Designing an antibody Fv against Pantoea DNA polymerase V

Our target is DNA polymerase V from Pantoea, or possibly one domain of it: MLRECEKEVAFRNAIRRDAKGRCTVMTVDFVQELAKLNWHFTLKEANRWVEIYICTFRDVSTKEGEERTFQVFSPSGSV

Our starting Fv, with each chain numbered sequentially, is: VH: QVQLQQSGAELVRPGTSVKISCKASGYTFGEQNAGWVKQRPGHGLEWIGDIDPGDDKTNYNEKFKGKATLTADTSSSTAYMQLSSLTSEDSAVYFCATAEVIDFYWGQGTTLTVSS VL: DIQMTQSSSSFSVSLGDRTTITCKASEDIDGRLAWFQQKPGNAPRLLISGASNLQTGVPSRFSGSGSGKDYTLSITSLQTEDVATYYCQQFKKRRGTFGGGTKLEIK

Predicted complex (target, then binder):
């Protein structure tokens, strides 16, 4: 399995759904799922991976800091 | 598996309106926005807007505000785009799309030809 | 919006050749670049994300590179099924914008 494939599996395993049923990933959960696959990321490293490799999610966090929340985004950029 | 099935090609006269449909299956329709893209030769791809089927909230690219009207029917899992006051500039292929974890899922496209 | 420029709108290539398609952003996009393939009559297909990350099921003859504003898609050993239009898209800004596309044709 390619290294990025394992990180994608961890990302999918970290998905939770918000009150509207939207796919949402919290970085804290993603780091925990990565660790189950022996990828030991800091929050900062996990955030950057999502921002670079996942073109379908955007940061929707309401607070500053490294504990981010990413959500599947509107195709037209409506957040 | 996710599928987006669009209505068929349209040949219409200038000044009229057209409504294109996009029927979704393989996911819960209200959980992801339905987006729309215009494709013309030489102009690439342009996002038109999207709709949240759960609450009908819409967002439009400013370029298409007043031209496109997006609606959704959750009982039939179908998104709609109405294009009004048609001109030859509206002749294009139109796609619906939705974002899923890693990729976008796209409809097959609907060709609109506006001809006098 | 960030403008994405693909300088060649089309060109002809021979089977088996190496082909390079370029894409330039109007500002630094920090590697947040995707490549899509679109064959006639079909919807676009995601090939590459993160400038260089090949998607599952995409042949290894495709590769991507670049940083900052300048990005390339390379196809080695061109096959008949690679005849398509290729679009770059930035996703640094929320509304992703696309290049105008580069159409590959067989000589």
């Amino acid at each position: 399995m390619l290294r990025e494939c394992e990180k994608e599996v961890a990302f999918r395993n970290a998905i939770r759904r918000d009150a509207k049923g939207r796919c949402t990933v919290m970085t804290v959960d993603f780091v925990q799922e990565l660790a189950k696959l022996n990828w030991h990321f800091t929050l900062k490293e996990a955030n950057r991976w999502v921002e670079i490799y996942i073109c379908t999610f955007r940061d929707v966090s309401t607070k500053e800091g490294e504990e981010r929340t990413f959500q599947v985004f509107s195709p037209s950029g409506s957040v | 598996q996710v599928q987006l099935q669009q209505s068929g090609a349209e040949l219409v006269r200038p000044g009229t309106s057209v409504k294109i449909s996009c029927k979704a299956s393989g996911y819960t329709f209200g959980e992801q926005n339905a987006g729309w893209v215009k494709q013309r030769p030489g102009h690439g791809l342009e996002w038109i807007g999207d709709i949240d089927p759960g609450d009908d909230k819409t967002n439009y690219n400013e370029k298409f505000k007043g031209k496109a009207t997006l609606t959704a029917d959750t009982s039939s899992s179908t998104a709609y785009m109405q294009l009004s006051s048609l001109t030859s500039e509206d002749s294009a292929v139109y796609f619906c799309a939705t974002a899923e974890v890693i990729d976008f899922y796209w409809g097959q496209g609907t060709t609109l030809t506006v001809s006098s | 919006d960030i403008q994405m420029t693909q300088s060649s709108s089309s060109f002809s290539v021979s089977l088996g050749d190496r082909t390079t398609i370029t894409c330039k952003a109007s500002e630094d996009i920090d590697g947040r670049l995707a490549w899509f393939q679109q064959k006639p009559g079909n919807a676009p297909r995601l090939l590459i994300s993160g400038a260089s990350n090949l998607q599952t099921g995409v042949p290894s003859r495709f590769s991507g590179s670049g940083s900052g504003k300048d990005y390339t898609l390379s196809i080695t050993s061109l096959q008949t099924e690679d005849v398509a239009t290729y679009y770059c898209q930035q996703f640094k800004k929320r509304r992703g914008t696309f290049g105008g596309g580069t159409k590959l044709e067989i000589k």

Every structure and every effect on binding here is a computational prediction, and none has been measured.

Round 1. The model says light G50R greatly weakens the interface. In the starting design, our template, this CDR-L2 glycine just grazes the target's helical residues Ile52 and Tyr53. With arginine there, the model cannot place the binder reliably. A long, charged side chain probably has no room so near the helix, and we keep the glycine.

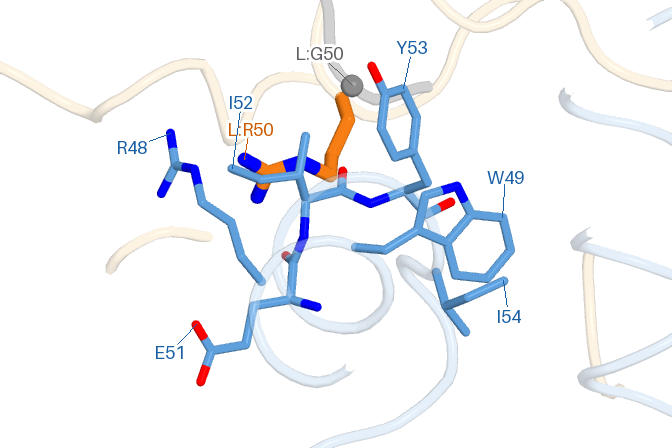
Light G50R is laid onto the earlier design's pose, with the old residue gray, the new one orange and target residues, including Glu51, Ile52 and Tyr53, blue. In every panel, a dashed line is a polar contact in that particular model; a bond that most other predictions lack is treated as absent in the text.

Round 2. Our calculations indicate that heavy N33Y/light R95N is roughly neutral for complex formation. In CDR-H1, heavy Asn33 hydrogen-bonds to target Arg22 and rests against Ser74. Tyrosine gives up the bond but lies against target Arg22, Phe73 and Ser74, perhaps an even trade. Light residue 95, in CDR-L3, only skims the target loop around Ser76 in either form. Neither swap goes forward.

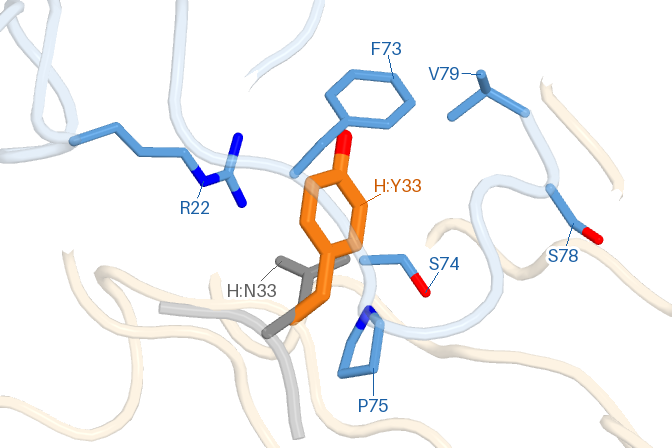
Heavy N33Y is shown with target Arg22, Phe73 and Ser74.

Round 3. We test heavy N33S/light R32Q, and the predicted verdict is a draw. Heavy Ser33 loses the hydrogen bond to target Arg22. In CDR-L1, light Gln32 still touches target Glu51 but gives up the arginine's salt bridge to it, while removing a positive charge from beside target Arg48. Losses and relief may cancel, though we cannot separate them here. The template stays.

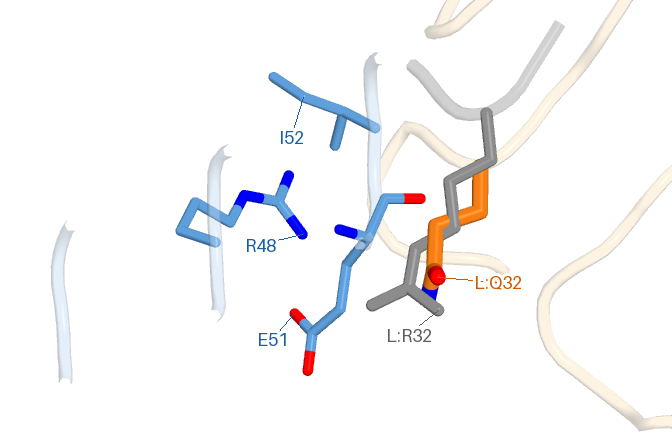
Light R32Q is shown with target Arg48, Glu51 and Ile52.

Round 4. With light G50P, the design likely ranks below the template in predicted binding. The glycine's faint contact with target Ile52 and Tyr53 again gives way to an uncertain placement. Proline is much smaller than arginine, but it adds a ring and restricts the backbone, and either could trouble this loop. We discard it.

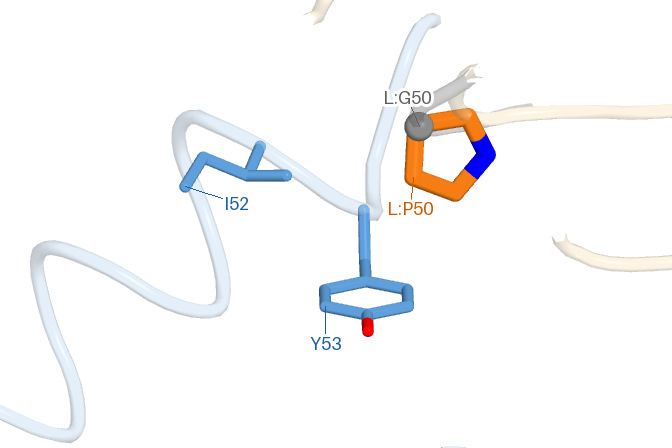
Light G50P appears beside target Ile52 and Tyr53.

Round 5. After heavy E100F, we expect about the same affinity as the template's. The CDR-H3 glutamate forms a salt bridge with target Arg12, whereas phenylalanine finds no lasting partner. Nearby, heavy Ile102 picks up contact with target Ile54. The bridge seems dispensable, or the new packing compensates. We keep the glutamate.

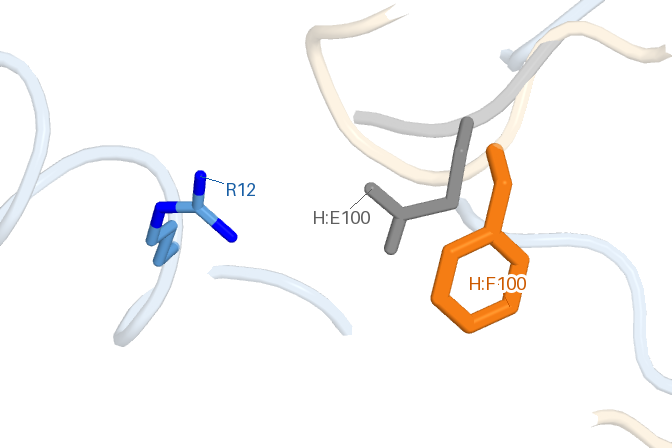
Heavy E100F appears beside target Arg12.

Round 6. The model says light N53H leaves the interface about as strong as before. This CDR-L2 asparagine leans on target Tyr53, and histidine keeps that contact while also reaching target Glu4. Touching another residue is apparently not enough in itself, and the template is unchanged.

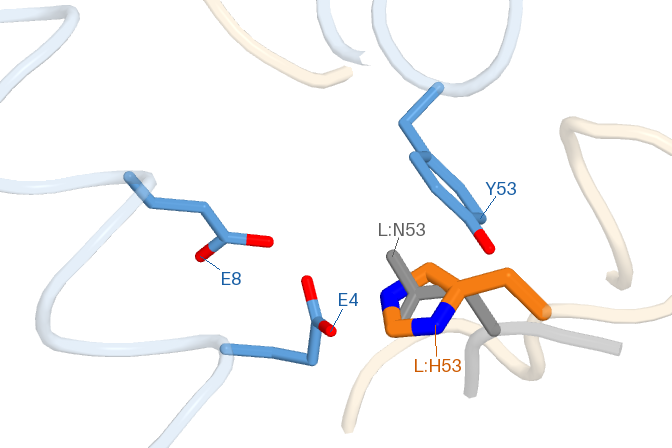
Light N53H is shown with target Glu4, Glu8 and Tyr53.

Round 7. Our calculations indicate that heavy F104W/light D30A disfavors complex formation. In CDR-H3, tryptophan keeps the phenylalanine's contacts with target Cys55 and Thr56 and adds Pro75. In CDR-L1, alanine removes the salt bridge to target Arg48, and light Ser49 also loses its hydrogen bond to the backbone of target Tyr53. The missing charge or the bulkier ring could be responsible, and both swaps are dropped.

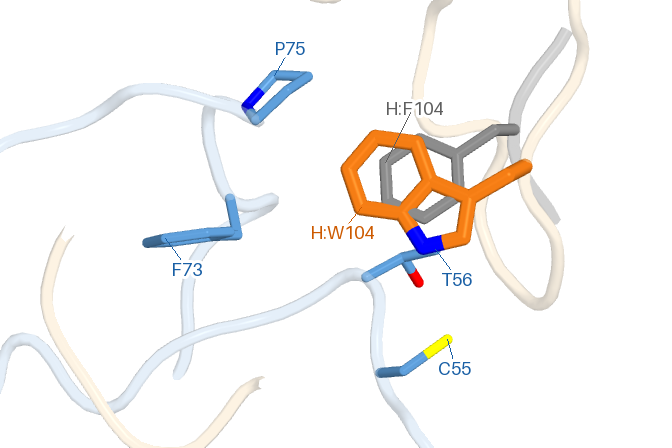
Heavy F104W is shown with target Cys55, Thr56, Phe73 and Pro75.

Round 8. We test heavy D55P, and the computed verdict is neutral. This CDR-H2 aspartate pairs with target Lys20, which proline hardly reaches. Elsewhere, light Arg94 gains a hydrogen bond to the backbone of target Asp59. The salt bridge may be worth little, as is common when water competes for the charges. We leave the template alone.

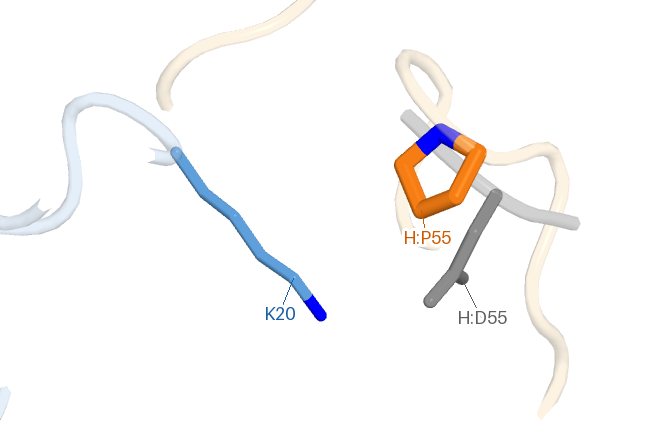
Heavy D55P appears beside target Lys20.

Round 9. With heavy D55E, the design likely ranks alongside the template in modelled binding. The longer acid preserves the salt bridge to target Lys20 and also lies against that lysine, while light Ser49 settles against target Tyr53. Neither removing nor extending this charge seems to matter much, and aspartate stays.

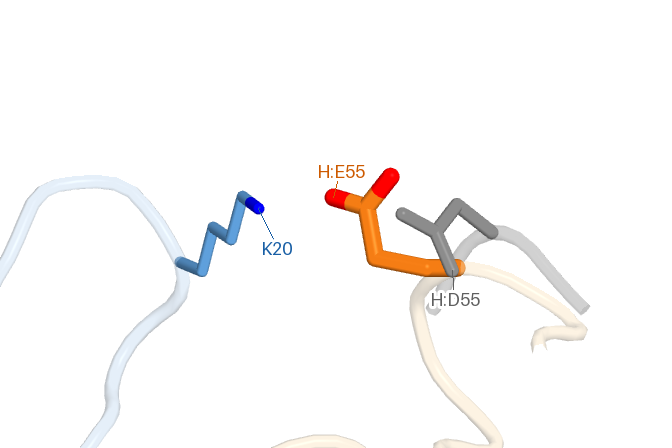
Heavy D55E is shown with target Lys20.

Round 10. After heavy D52S, predicted affinity is on a par with the template's. The CDR-H2 aspartate bridges to both target Lys20 and Arg22, and serine merely brushes them. New contacts may compensate: heavy Asp55 rests against target Lys20, and light Lys93 and Arg94 add contacts with target Arg58. The swap is not kept.

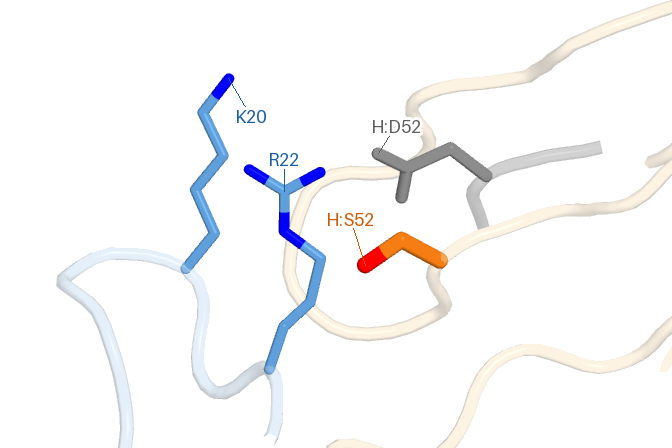
Heavy D52S is shown with target Lys20 and Arg22.

Round 11. The model says light N53M greatly strengthens the interface. Where asparagine touches only target Tyr53, methionine touches both Tyr53 and Glu4. Histidine reaches the same pair without benefit, so the contacts alone do not explain the gain. Plausibly, a flexible, nonpolar side chain fits the aromatic ring better than either polar residue and costs less to take out of water. This design becomes the template.

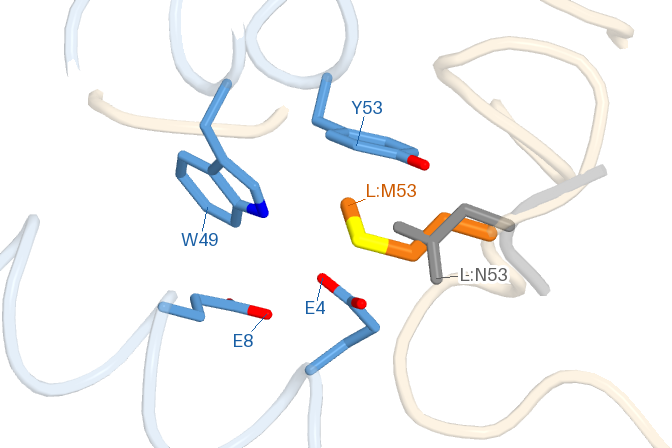
Light N53M is shown with target Glu4, Glu8, Trp49 and Tyr53.

Round 12. Our calculations indicate that light G50M strongly disfavors complex formation. In the new template, light Gly50 and target Ile52 share a hydrogen bond between their backbones. With methionine, no dependable arrangement emerges. Charged, cyclic and nonpolar replacements all fare worse, suggesting that this close approach leaves no space for a side chain. Glycine stays.

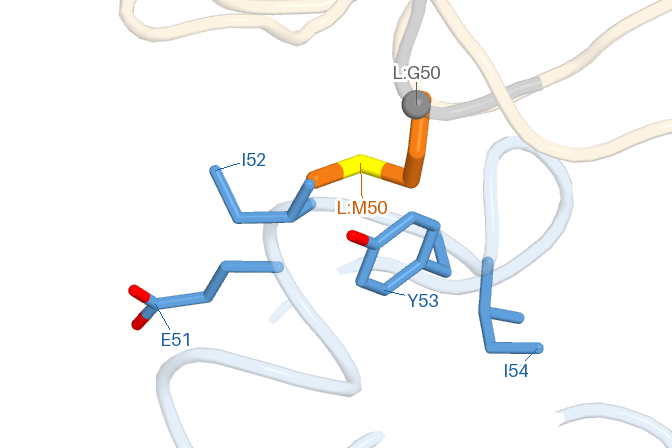
Light G50M is laid onto the earlier design's pose, beside target Glu51, Ile52, Tyr53 and Ile54.

Round 13. We test heavy N33S alone, and the predicted verdict is a loss. Serine still meets target Ser74 but drops the hydrogen bond to Arg22. Other contacts go too: heavy Asn59 with target Ser78, heavy Phe104 with target Phe73, and light Arg94 with target Arg58. Reaching Arg22, as asparagine and tyrosine both do, may steady this region. In round 3, the accompanying swap or the different template may hide that cost. We keep asparagine.

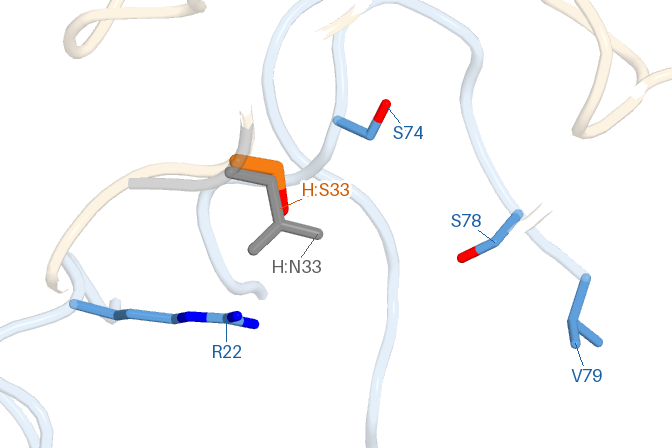
Heavy N33S is shown with target Arg22, Ser74 and Ser78.

Round 14. With light G31L/F91Y, the design likely ranks above the template in predicted binding. In CDR-L1, leucine presses against target Ile52, which glycine scarcely reaches. In CDR-L3, tyrosine retains the ring contacts with target Ile52 and Cys55 and adds a hydrogen bond to the Ile52 backbone. Covering a nonpolar side chain and satisfying a backbone group could both help, so neither swap gets sole credit. Both enter the template.

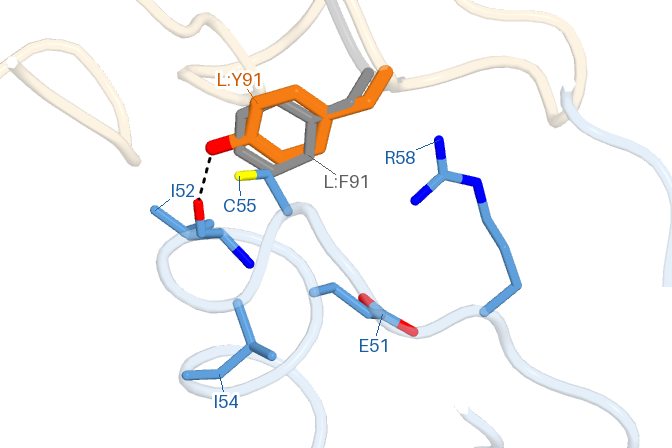
Light F91Y is shown with target Ile52, Ile54 and Cys55.

Round 15. After heavy G54L, we expect affinity roughly level with the template's. The CDR-H2 glycine has no consistent target contact, while leucine lies against target Lys20. As before, changing the contacts around this lysine makes little difference, perhaps because its side chain is so flexible. We do not carry the leucine forward.

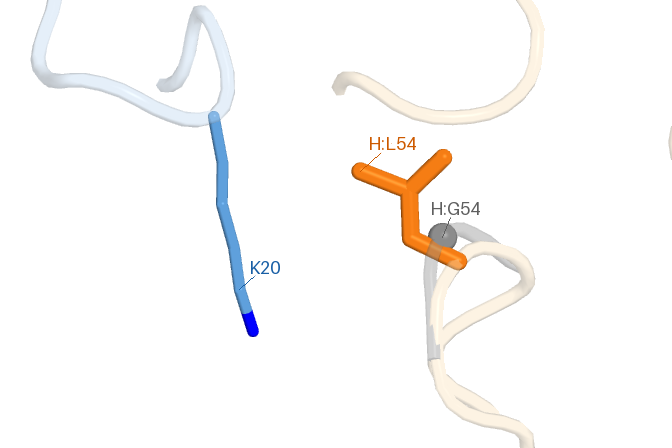
Heavy G54L appears beside target Lys20.

Round 16. The model says heavy E31P strengthens the interface. The CDR-H1 glutamate forms a salt bridge with target Arg17, touches Gly21 and has a backbone hydrogen bond with Arg22. Proline keeps only a glancing contact with Gly21, and heavy Asp52 loses its bridge to target Lys20. However, heavy Phe29 now nestles against target Ile15 and Cys23 and gains a backbone hydrogen bond with Arg17. Proline may therefore act by shaping the loop so that its neighbor engages. We keep it.

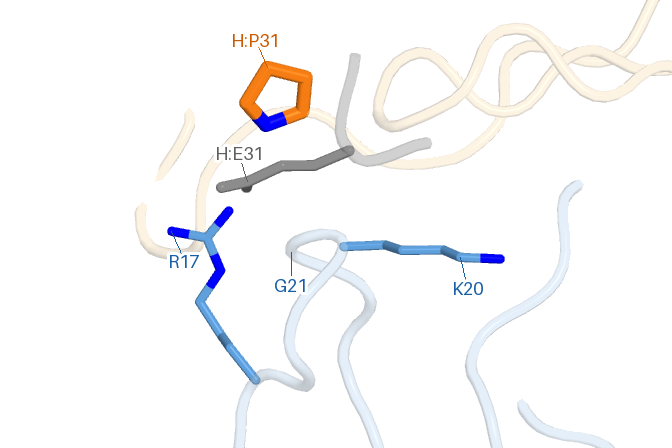
Heavy E31P is shown with target Arg17, Lys20 and Gly21.

The best design overall carries heavy E31P and light G31L/N53M/F91Y. Its interface is confidently modelled, and it is predicted to bind far better than the start.

Here is its sequence: VH: QVQLQQSGAELVRPGTSVKISCKASGYTFGPQNAGWVKQRPGHGLEWIGDIDPGDDKTNYNEKFKGKATLTADTSSSTAYMQLSSLTSEDSAVYFCATAEVIDFYWGQGTTLTVSS VL: DIQMTQSSSSFSVSLGDRTTITCKASEDIDLRLAWFQQKPGNAPRLLISGASMLQTGVPSRFSGSGSGKDYTLSITSLQTEDVATYYCQQYKKRRGTFGGGTKLEIK

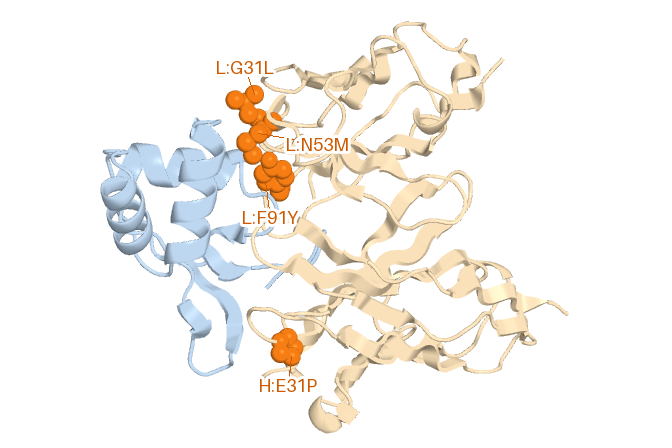
The whole final complex has the target in pale blue, the binder in pale orange and the side chains that differ from the start as orange spheres.

So what does this target want? The predictions favor a snug, largely nonpolar fit around its Ile52, Tyr53 and Cys55. On the light chain, that means methionine at 53, the clearest single gain, leucine at 31 together with tyrosine at 91, and glycine at 50 so that the backbones can meet.

On the heavy chain, they favor proline at 31, with Phe29 against target Ile15 and Cys23, and a side chain at 33 that reaches target Arg22 in the earlier templates. Heavy Val101 and Phe104 supply nonpolar contact around target Ile15 and Thr56, and light Arg94 engages target Arg58, although no round tests those three individually.

The predictions argue against any side chain at light 50, serine alone at heavy 33, and the pairing of heavy F104W with light D30A. They are largely indifferent to the individual salt bridges from heavy 52, 55 and 100. Against this surface, they favor close packing and backbone hydrogen bonds over those charge pairs.